Side-chain swaps in a minibinder against DnaJ homolog subfamily C member 13

The starting design is a 66-residue minibinder that lays two helices across the strands and neighboring loops of its target, a sequence from Culex pipiens DnaJ homolog subfamily C member 13. All structures and binding outcomes here come from computation, not experiment.

Target sequence: MASATAASAASGARENVDLECFLVTKHSWKGKYKRIFSIGSTGVSTYNLDKFDLTNRWQYNEVVSVLPNKSGNTAYEFVLNLRKDKKVDTIKLSSEYRSEILTSLLKYYKEFSDKPKHITVRTGSA

Starting design: MDEETLEKFKRILRLLKRMIRRLEKRGVNESDYELMKEIFEKMGKDVPEELKEEFKEIFKELEKLQ

In silico complex, binder last:
Amino acid sequence: MASATAASAASGARENVDLECFLVTKHSWKGKYKRIFSIGSTGVSTYNLDKFDLTNRWQYNEVVSVLPNKSGNTAYEFVLNLRKDKKVDTIKLSSEYRSEILTSLLKYYKEFSDKPKHITVRTGSA
Amino acid sequence: MDEETLEKFKRILRLLKRMIRRLEKRGVNESDYELMKEIFEKMGKDVPEELKEEFKEIFKELEKLQ
Repeated sequence: MASATAASAASGARENVDLECFLVTKHSWKGKYKRIFSIGSTGVSTYNLDKFDLTNRWQYNEVVSVLPNKSGNTAYEFVLNLRKDKKVDTIKLSSEYRSEILTSLLKYYKEFSDKPKHITVRTGSA
Repeated sequence: MDEETLEKFKRILRLLKRMIRRLEKRGVNESDYELMKEIFEKMGKDVPEELKEEFKEIFKELEKLQ
């Protein structure tokens, strides 16, 4: 039975509050998936569109960079580079709201990160 | 329906309303409208009774964009 109450852990740590949300497309080698990208008080999250079930969550201290992709056939694309447990992950997203997403992410990262570091916005590079 | 689930739905409805207003300001494309409509139709099955009136009002706001 895996329905244990994780609420006691939440009382010991700052709970996330979703502050902005955007429709995005997540691009993977298996296909493209519509998601809700949420920027919150502790980090960023993605939710599926059925019942807003959480599909991914990252704390602000796990975000390494956000890279808008300006190359040819990649309009509205941006890449999140993330570090979790010393592993670097790359998540490719696209949205008509890319500029608003990047602006809001930098705003809330600056406001809510416990130990703010520079989040790098760079053009995509291999 | 417990209080935790009710608060989750209240948060979701607030965020959806924010998304609708963003669509209104930026102009509505057909694919985003249809996606949002699909989301609302699916959520309608699970919306707690206490929030059904607010849900309907927000859905009407979405429909006004077409």

On the binder's first helix, I12 and L16 lie against target F52, L15 against target D18 and C21, and M19 against target C21, L23 and I36. Binder R11, R22 and R26 form salt bridges with target D18, E20 and E100, respectively, while R18 hydrogen-bonds to the target backbone. The second helix contributes D32, L35, I39 and K42. Each step makes one swap in the template, the best design so far.

Step 1 swaps R to Y at position 22, and the modelled interaction is about unchanged. This first-helix site gives up its salt bridge with target E20 and its hydrogen bond to the target C21 backbone, but still rests on target F22 and Y97. Those polar links may be dispensable. The template keeps R22.

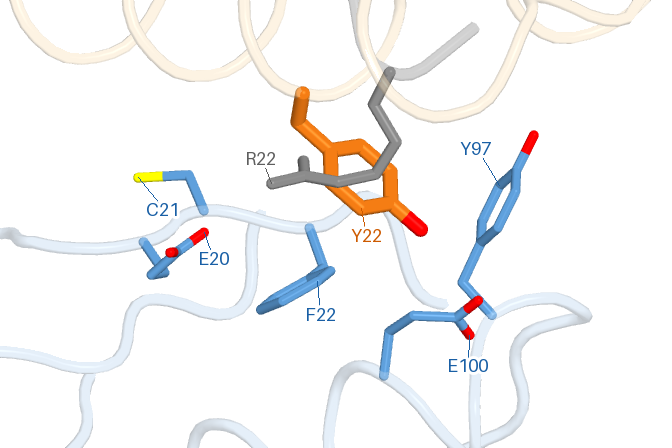
R to Y at position 22, with the old side chain gray, the new one orange, and target residues including E20, F22 and Y97 blue. Here and below, any dashes link polar atoms that lie close in one sampled model; the text goes by what most predictions agree on, which may be fewer bonds.

Step 2, N to S at position 29, is computed to be neutral. Either loop residue only grazes target E96. Contacts elsewhere are both gained and lost, with no net benefit, and the swap is not kept.

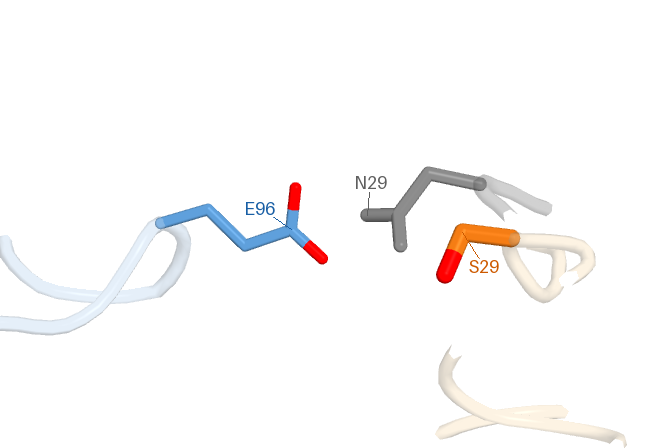
N to S at position 29, beside target E96.

In step 3, K to F at position 42 underperforms in silico. The second-helix lysine forms a salt bridge with target D50, which phenylalanine cannot do. The variant has no reliably predicted placement, however, so the cause remains uncertain.

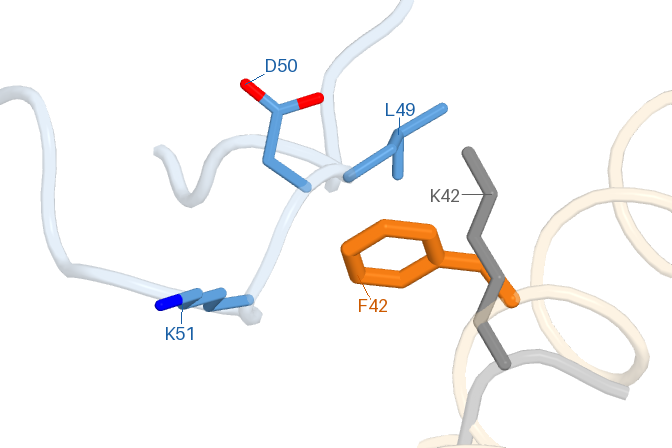
K to F at position 42, near target L49, D50 and K51.

Step 4 swaps R to E at position 22, with little change in predicted affinity. Glutamate loses the arginine's polar links and sits near the like charges of target E20 and E100, yet still touches target F22. Tolerance of a charge reversal suggests that positive charge is not essential here. The template stands.

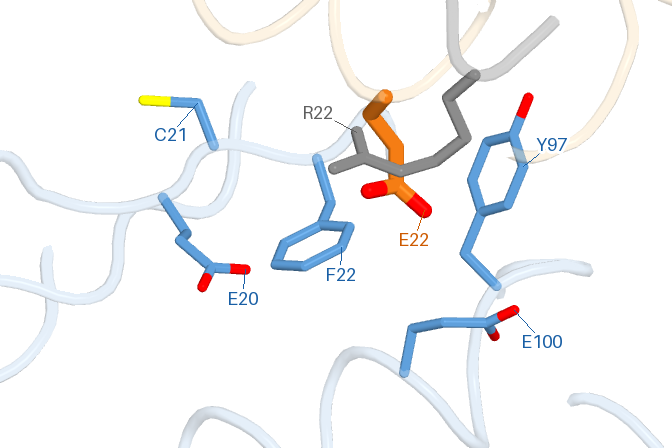
R to E at position 22, with target E20, F22 and E100.

Step 5, R to V at position 22, is expected to enhance affinity. Valine drops the polar links but retains contact with target F22 and Y97, and binder L23 now also reaches Y97. A compact nonpolar group plausibly lets the helix settle against these aromatic rings. This design becomes the template.

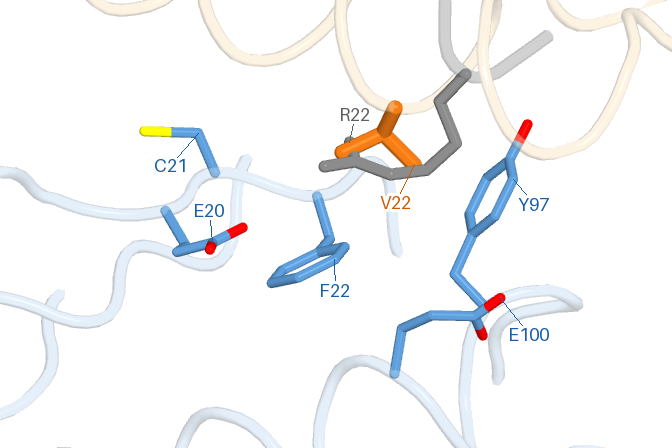
R to V at position 22, with target E20, F22 and Y97.

In step 6, V to M at position 22 performs on a par with the template in silico. Methionine meets the same target F22 and Y97, while binder L23 loses its contact with Y97. The longer chain appears to add nothing overall, and V22 stays.

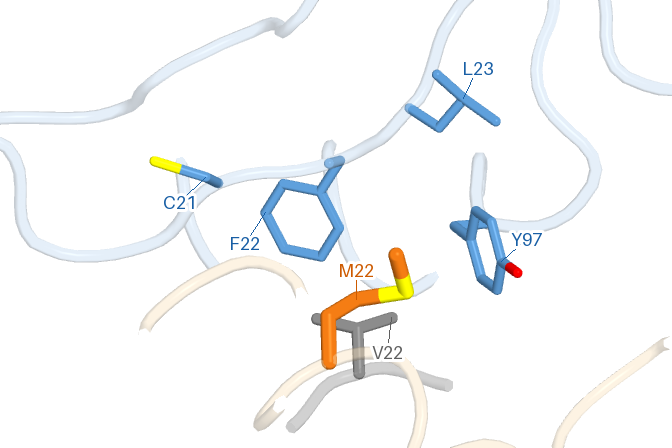
V to M at position 22, facing target F22 and Y97.

Step 7 swaps R to Q at position 18, and the modelled interaction gets weaker. In the template, this first-helix arginine hydrogen-bonds to the backbone of target D18 and L19 and lies along target L19 and C21. Glutamine keeps only the L19 bond and the C21 contact, probably because it is shorter and has fewer donor groups.

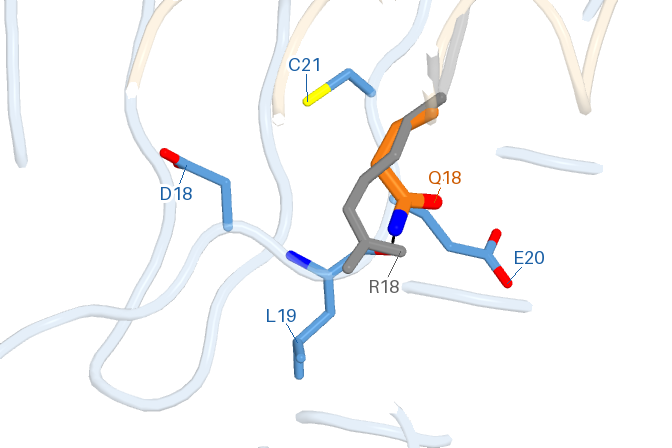
R to Q at position 18, alongside target D18, L19 and C21.

Step 8, I to F at position 12, is computed to be unfavorable. Both side chains touch target F52, but with phenylalanine present, binder L16, one helical turn away, no longer does. The larger ring may disturb how this pair fits around F52, despite contacts gained elsewhere.

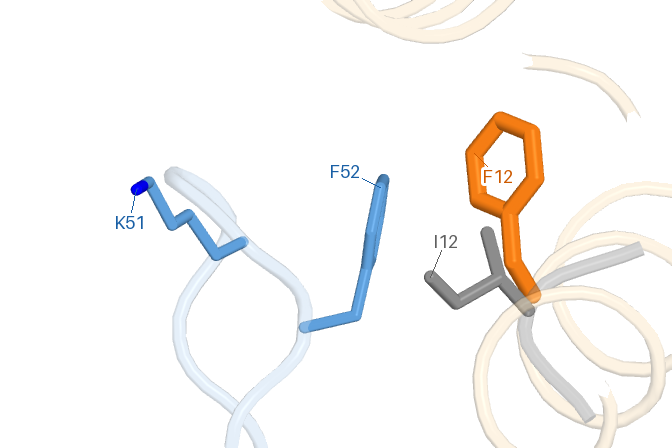
I to F at position 12, near target K51 and F52.

In step 9, R to F at position 18 is expected to reduce affinity. The ring lies against target D18, L19 and C21 but cannot donate the arginine's hydrogen bonds. Surface contact alone seems a poor substitute for bonding to this stretch of backbone.

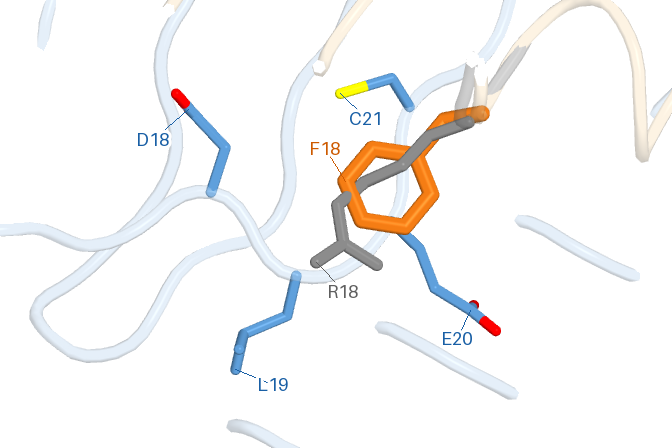
R to F at position 18, with target D18, L19 and C21.

Step 10 swaps R to A at position 11 and leaves predicted binding much the same. In the current template the arginine leans on target Y47, whereas alanine has no persistent partner. That contact apparently contributes little. The template retains R11.

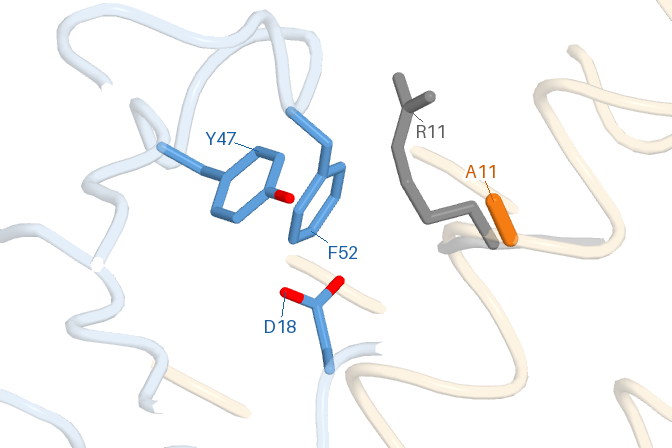
R to A at position 11, near target D18, Y47 and F52.

With step 11, L to Y at position 15, the modelled interaction gets far weaker. Leucine sits among target D18, C21 and Y47, while the tyrosine variant cannot be placed with confidence. There may be too little room for a rigid phenol ring, although no dependable structure confirms this.

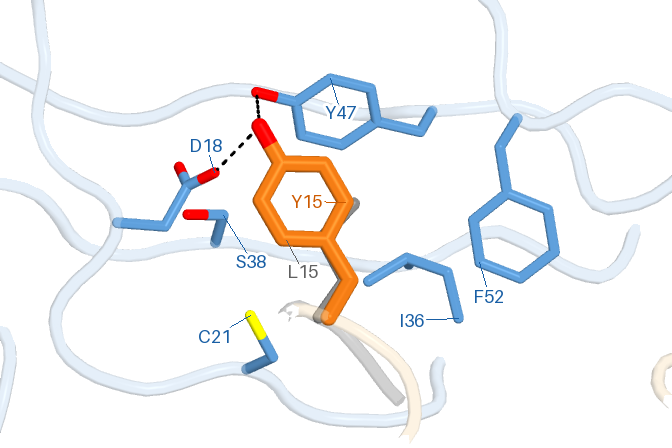
L to Y at position 15, among target D18, C21, I36 and Y47.

Step 12, N to E at position 29, underperforms in silico. In this template the loop asparagine hydrogen-bonds to target E96. Glutamate replaces that bond with a close approach of negative charges, and repulsion is a likely cause, given that uncharged serine is tolerated in step 2.

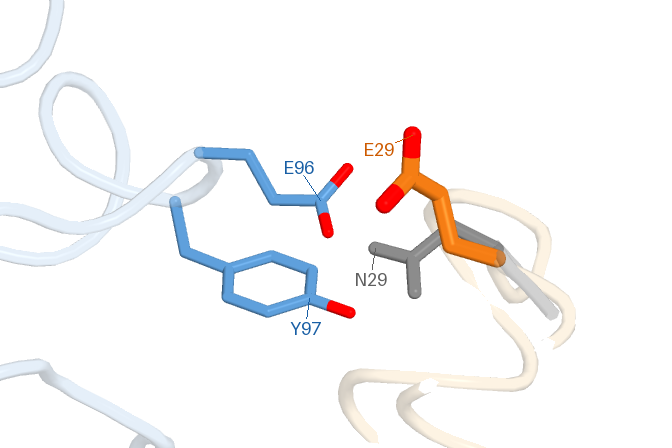
N to E at position 29, beside target E96 and Y97.

Step 13 swaps M to L at position 19 and is computed to be favorable. In the template, this mid-helix methionine touches target C21 and I36. Leucine keeps both and adds target F22 and L23, suggesting that its branched shape fits the nonpolar strand surface more fully. The template now carries L19 and V22.

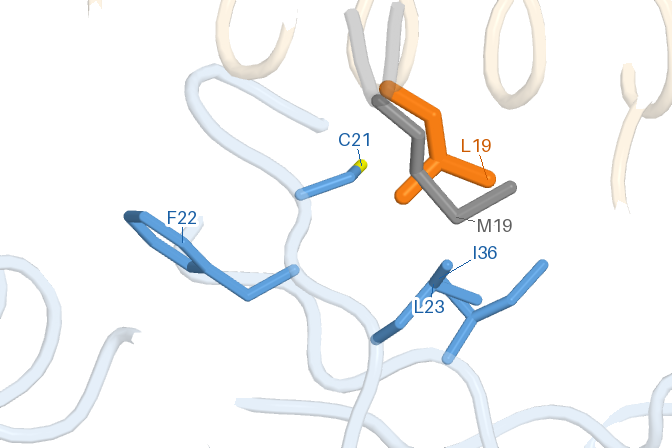
M to L at position 19, facing target C21, F22, L23 and I36.

In step 14, L to A at position 15 is computed to be neutral. Alanine loses the leucine's contacts with target D18 and Y47 and only brushes target C21. Binder R14 meanwhile reaches target V17 and the D18 backbone, which may compensate. The site seems to accept shrinking more readily than enlargement, but L15 stays.

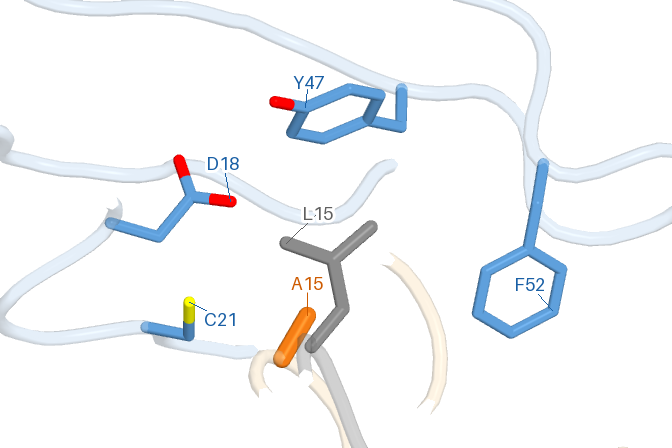
L to A at position 15, with target D18, C21 and Y47.

Step 15 repeats R to F at position 18 on the updated template, and the swap is expected to reduce affinity. The ring now touches target L19, E20 and C21, and the hydrogen bonds to the target D18 and L19 backbone are again absent. This supports the inference that arginine's donor groups matter here.

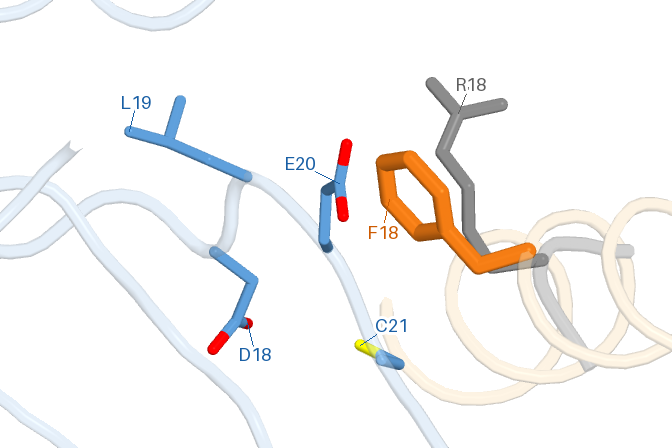
R to F at position 18, alongside target L19, E20 and C21.

Step 16, D to W at position 32, makes little difference in silico. The second-helix aspartate touches target L23 and hydrogen-bonds to target Y97. Tryptophan spreads over target F22, L23 and Y97, but the Y97 side-chain bond goes, as does one from binder R26 to the target E96 backbone. Gains and losses may cancel, and D32 remains.

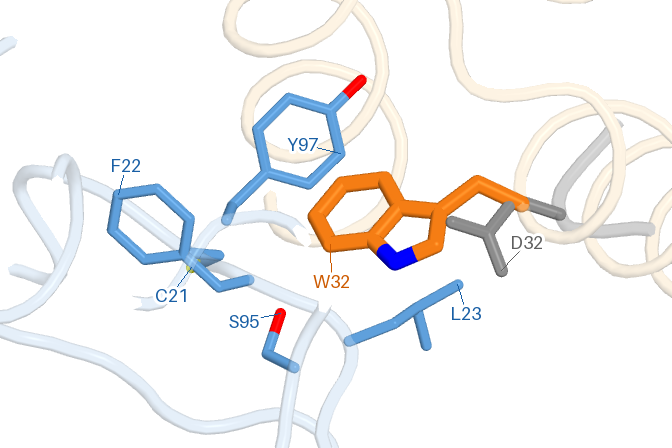
D to W at position 32, near target F22, L23 and Y97.

Step 17 swaps R to Y at position 26, and the modelled interaction gets far stronger. At the end of the first helix, arginine touches target Y97, pairs with target E100 and bonds to the target E96 backbone. Tyrosine gives up those polar links, hydrogen-bonds to target E20 and nestles among target E20, F22, Y97 and E100. Binder K25 gains a salt bridge with E20, and the backbones of binder G27 and N29 bond to Y97 as binder D32 ceases to. The ring probably suits the aromatic patch while its hydroxyl serves the acidic rim. Y26 enters the template.

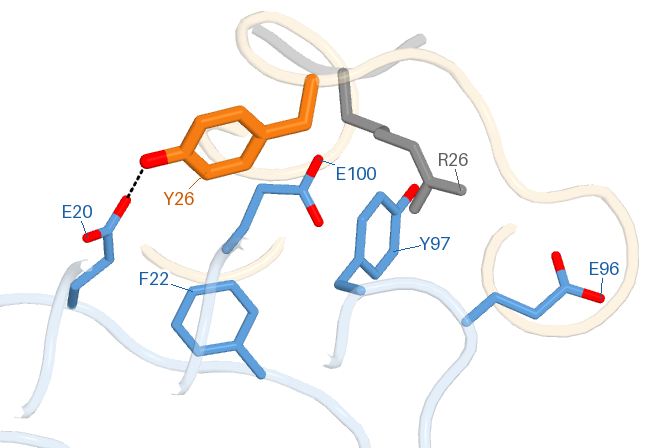
R to Y at position 26, among target E20, F22, Y97 and E100.

In step 18, R to G at position 11 leaves expected affinity about level. The arginine in this template hydrogen-bonds to the backbone of target F52, and glycine makes no lasting contact. As with alanine, the side chain appears dispensable, and the template is unchanged.

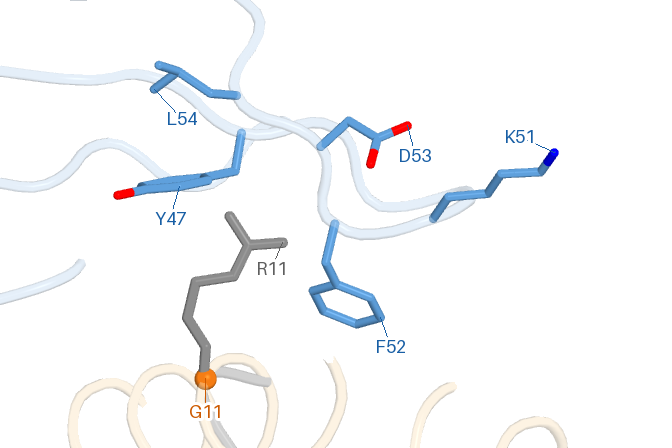
R to G at position 11, near target Y47, F52 and D53.

The best design overall comes from step 17 and carries M to L at position 19, R to V at position 22 and R to Y at position 26. It far outperforms the starting design in silico, and its interface is predicted with confidence.

Final design: MDEETLEKFKRILRLLKRLIRVLEKYGVNESDYELMKEIFEKMGKDVPEELKEEFKEIFKELEKLQ

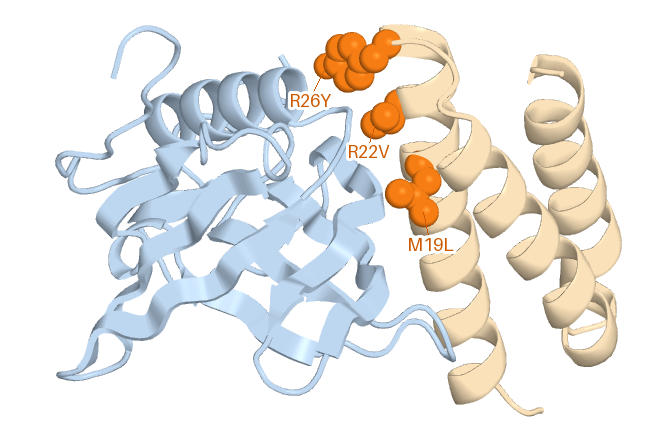
The final complex, with the target pale blue, the binder pale orange and side chains that differ from the start as orange spheres.

Against this target, the predictions favor a first helix that combines fitted nonpolar contacts with hydrogen bonds to the target backbone. Binder position 26 prefers tyrosine to arginine beside target E20, F22 and Y97. Position 22 does best with a nonpolar residue, valine or comparably methionine, and position 19 with leucine over target C21, F22, L23 and I36. Position 18 favors arginine, which bonds to the target D18 and L19 backbone. Binder I12 and L16 cover target F52, joined by I39 and M43 of the second helix, though of these only position 12 is tested.

The predictions disfavor phenylalanine at binder positions 12, 18 and 42, glutamine at 18, glutamate at 29 next to target E96, and above all tyrosine at 15, where leucine or alanine serves. Position 11 tolerates losing its side chain, and tryptophan at 32 adds contact without a computed benefit.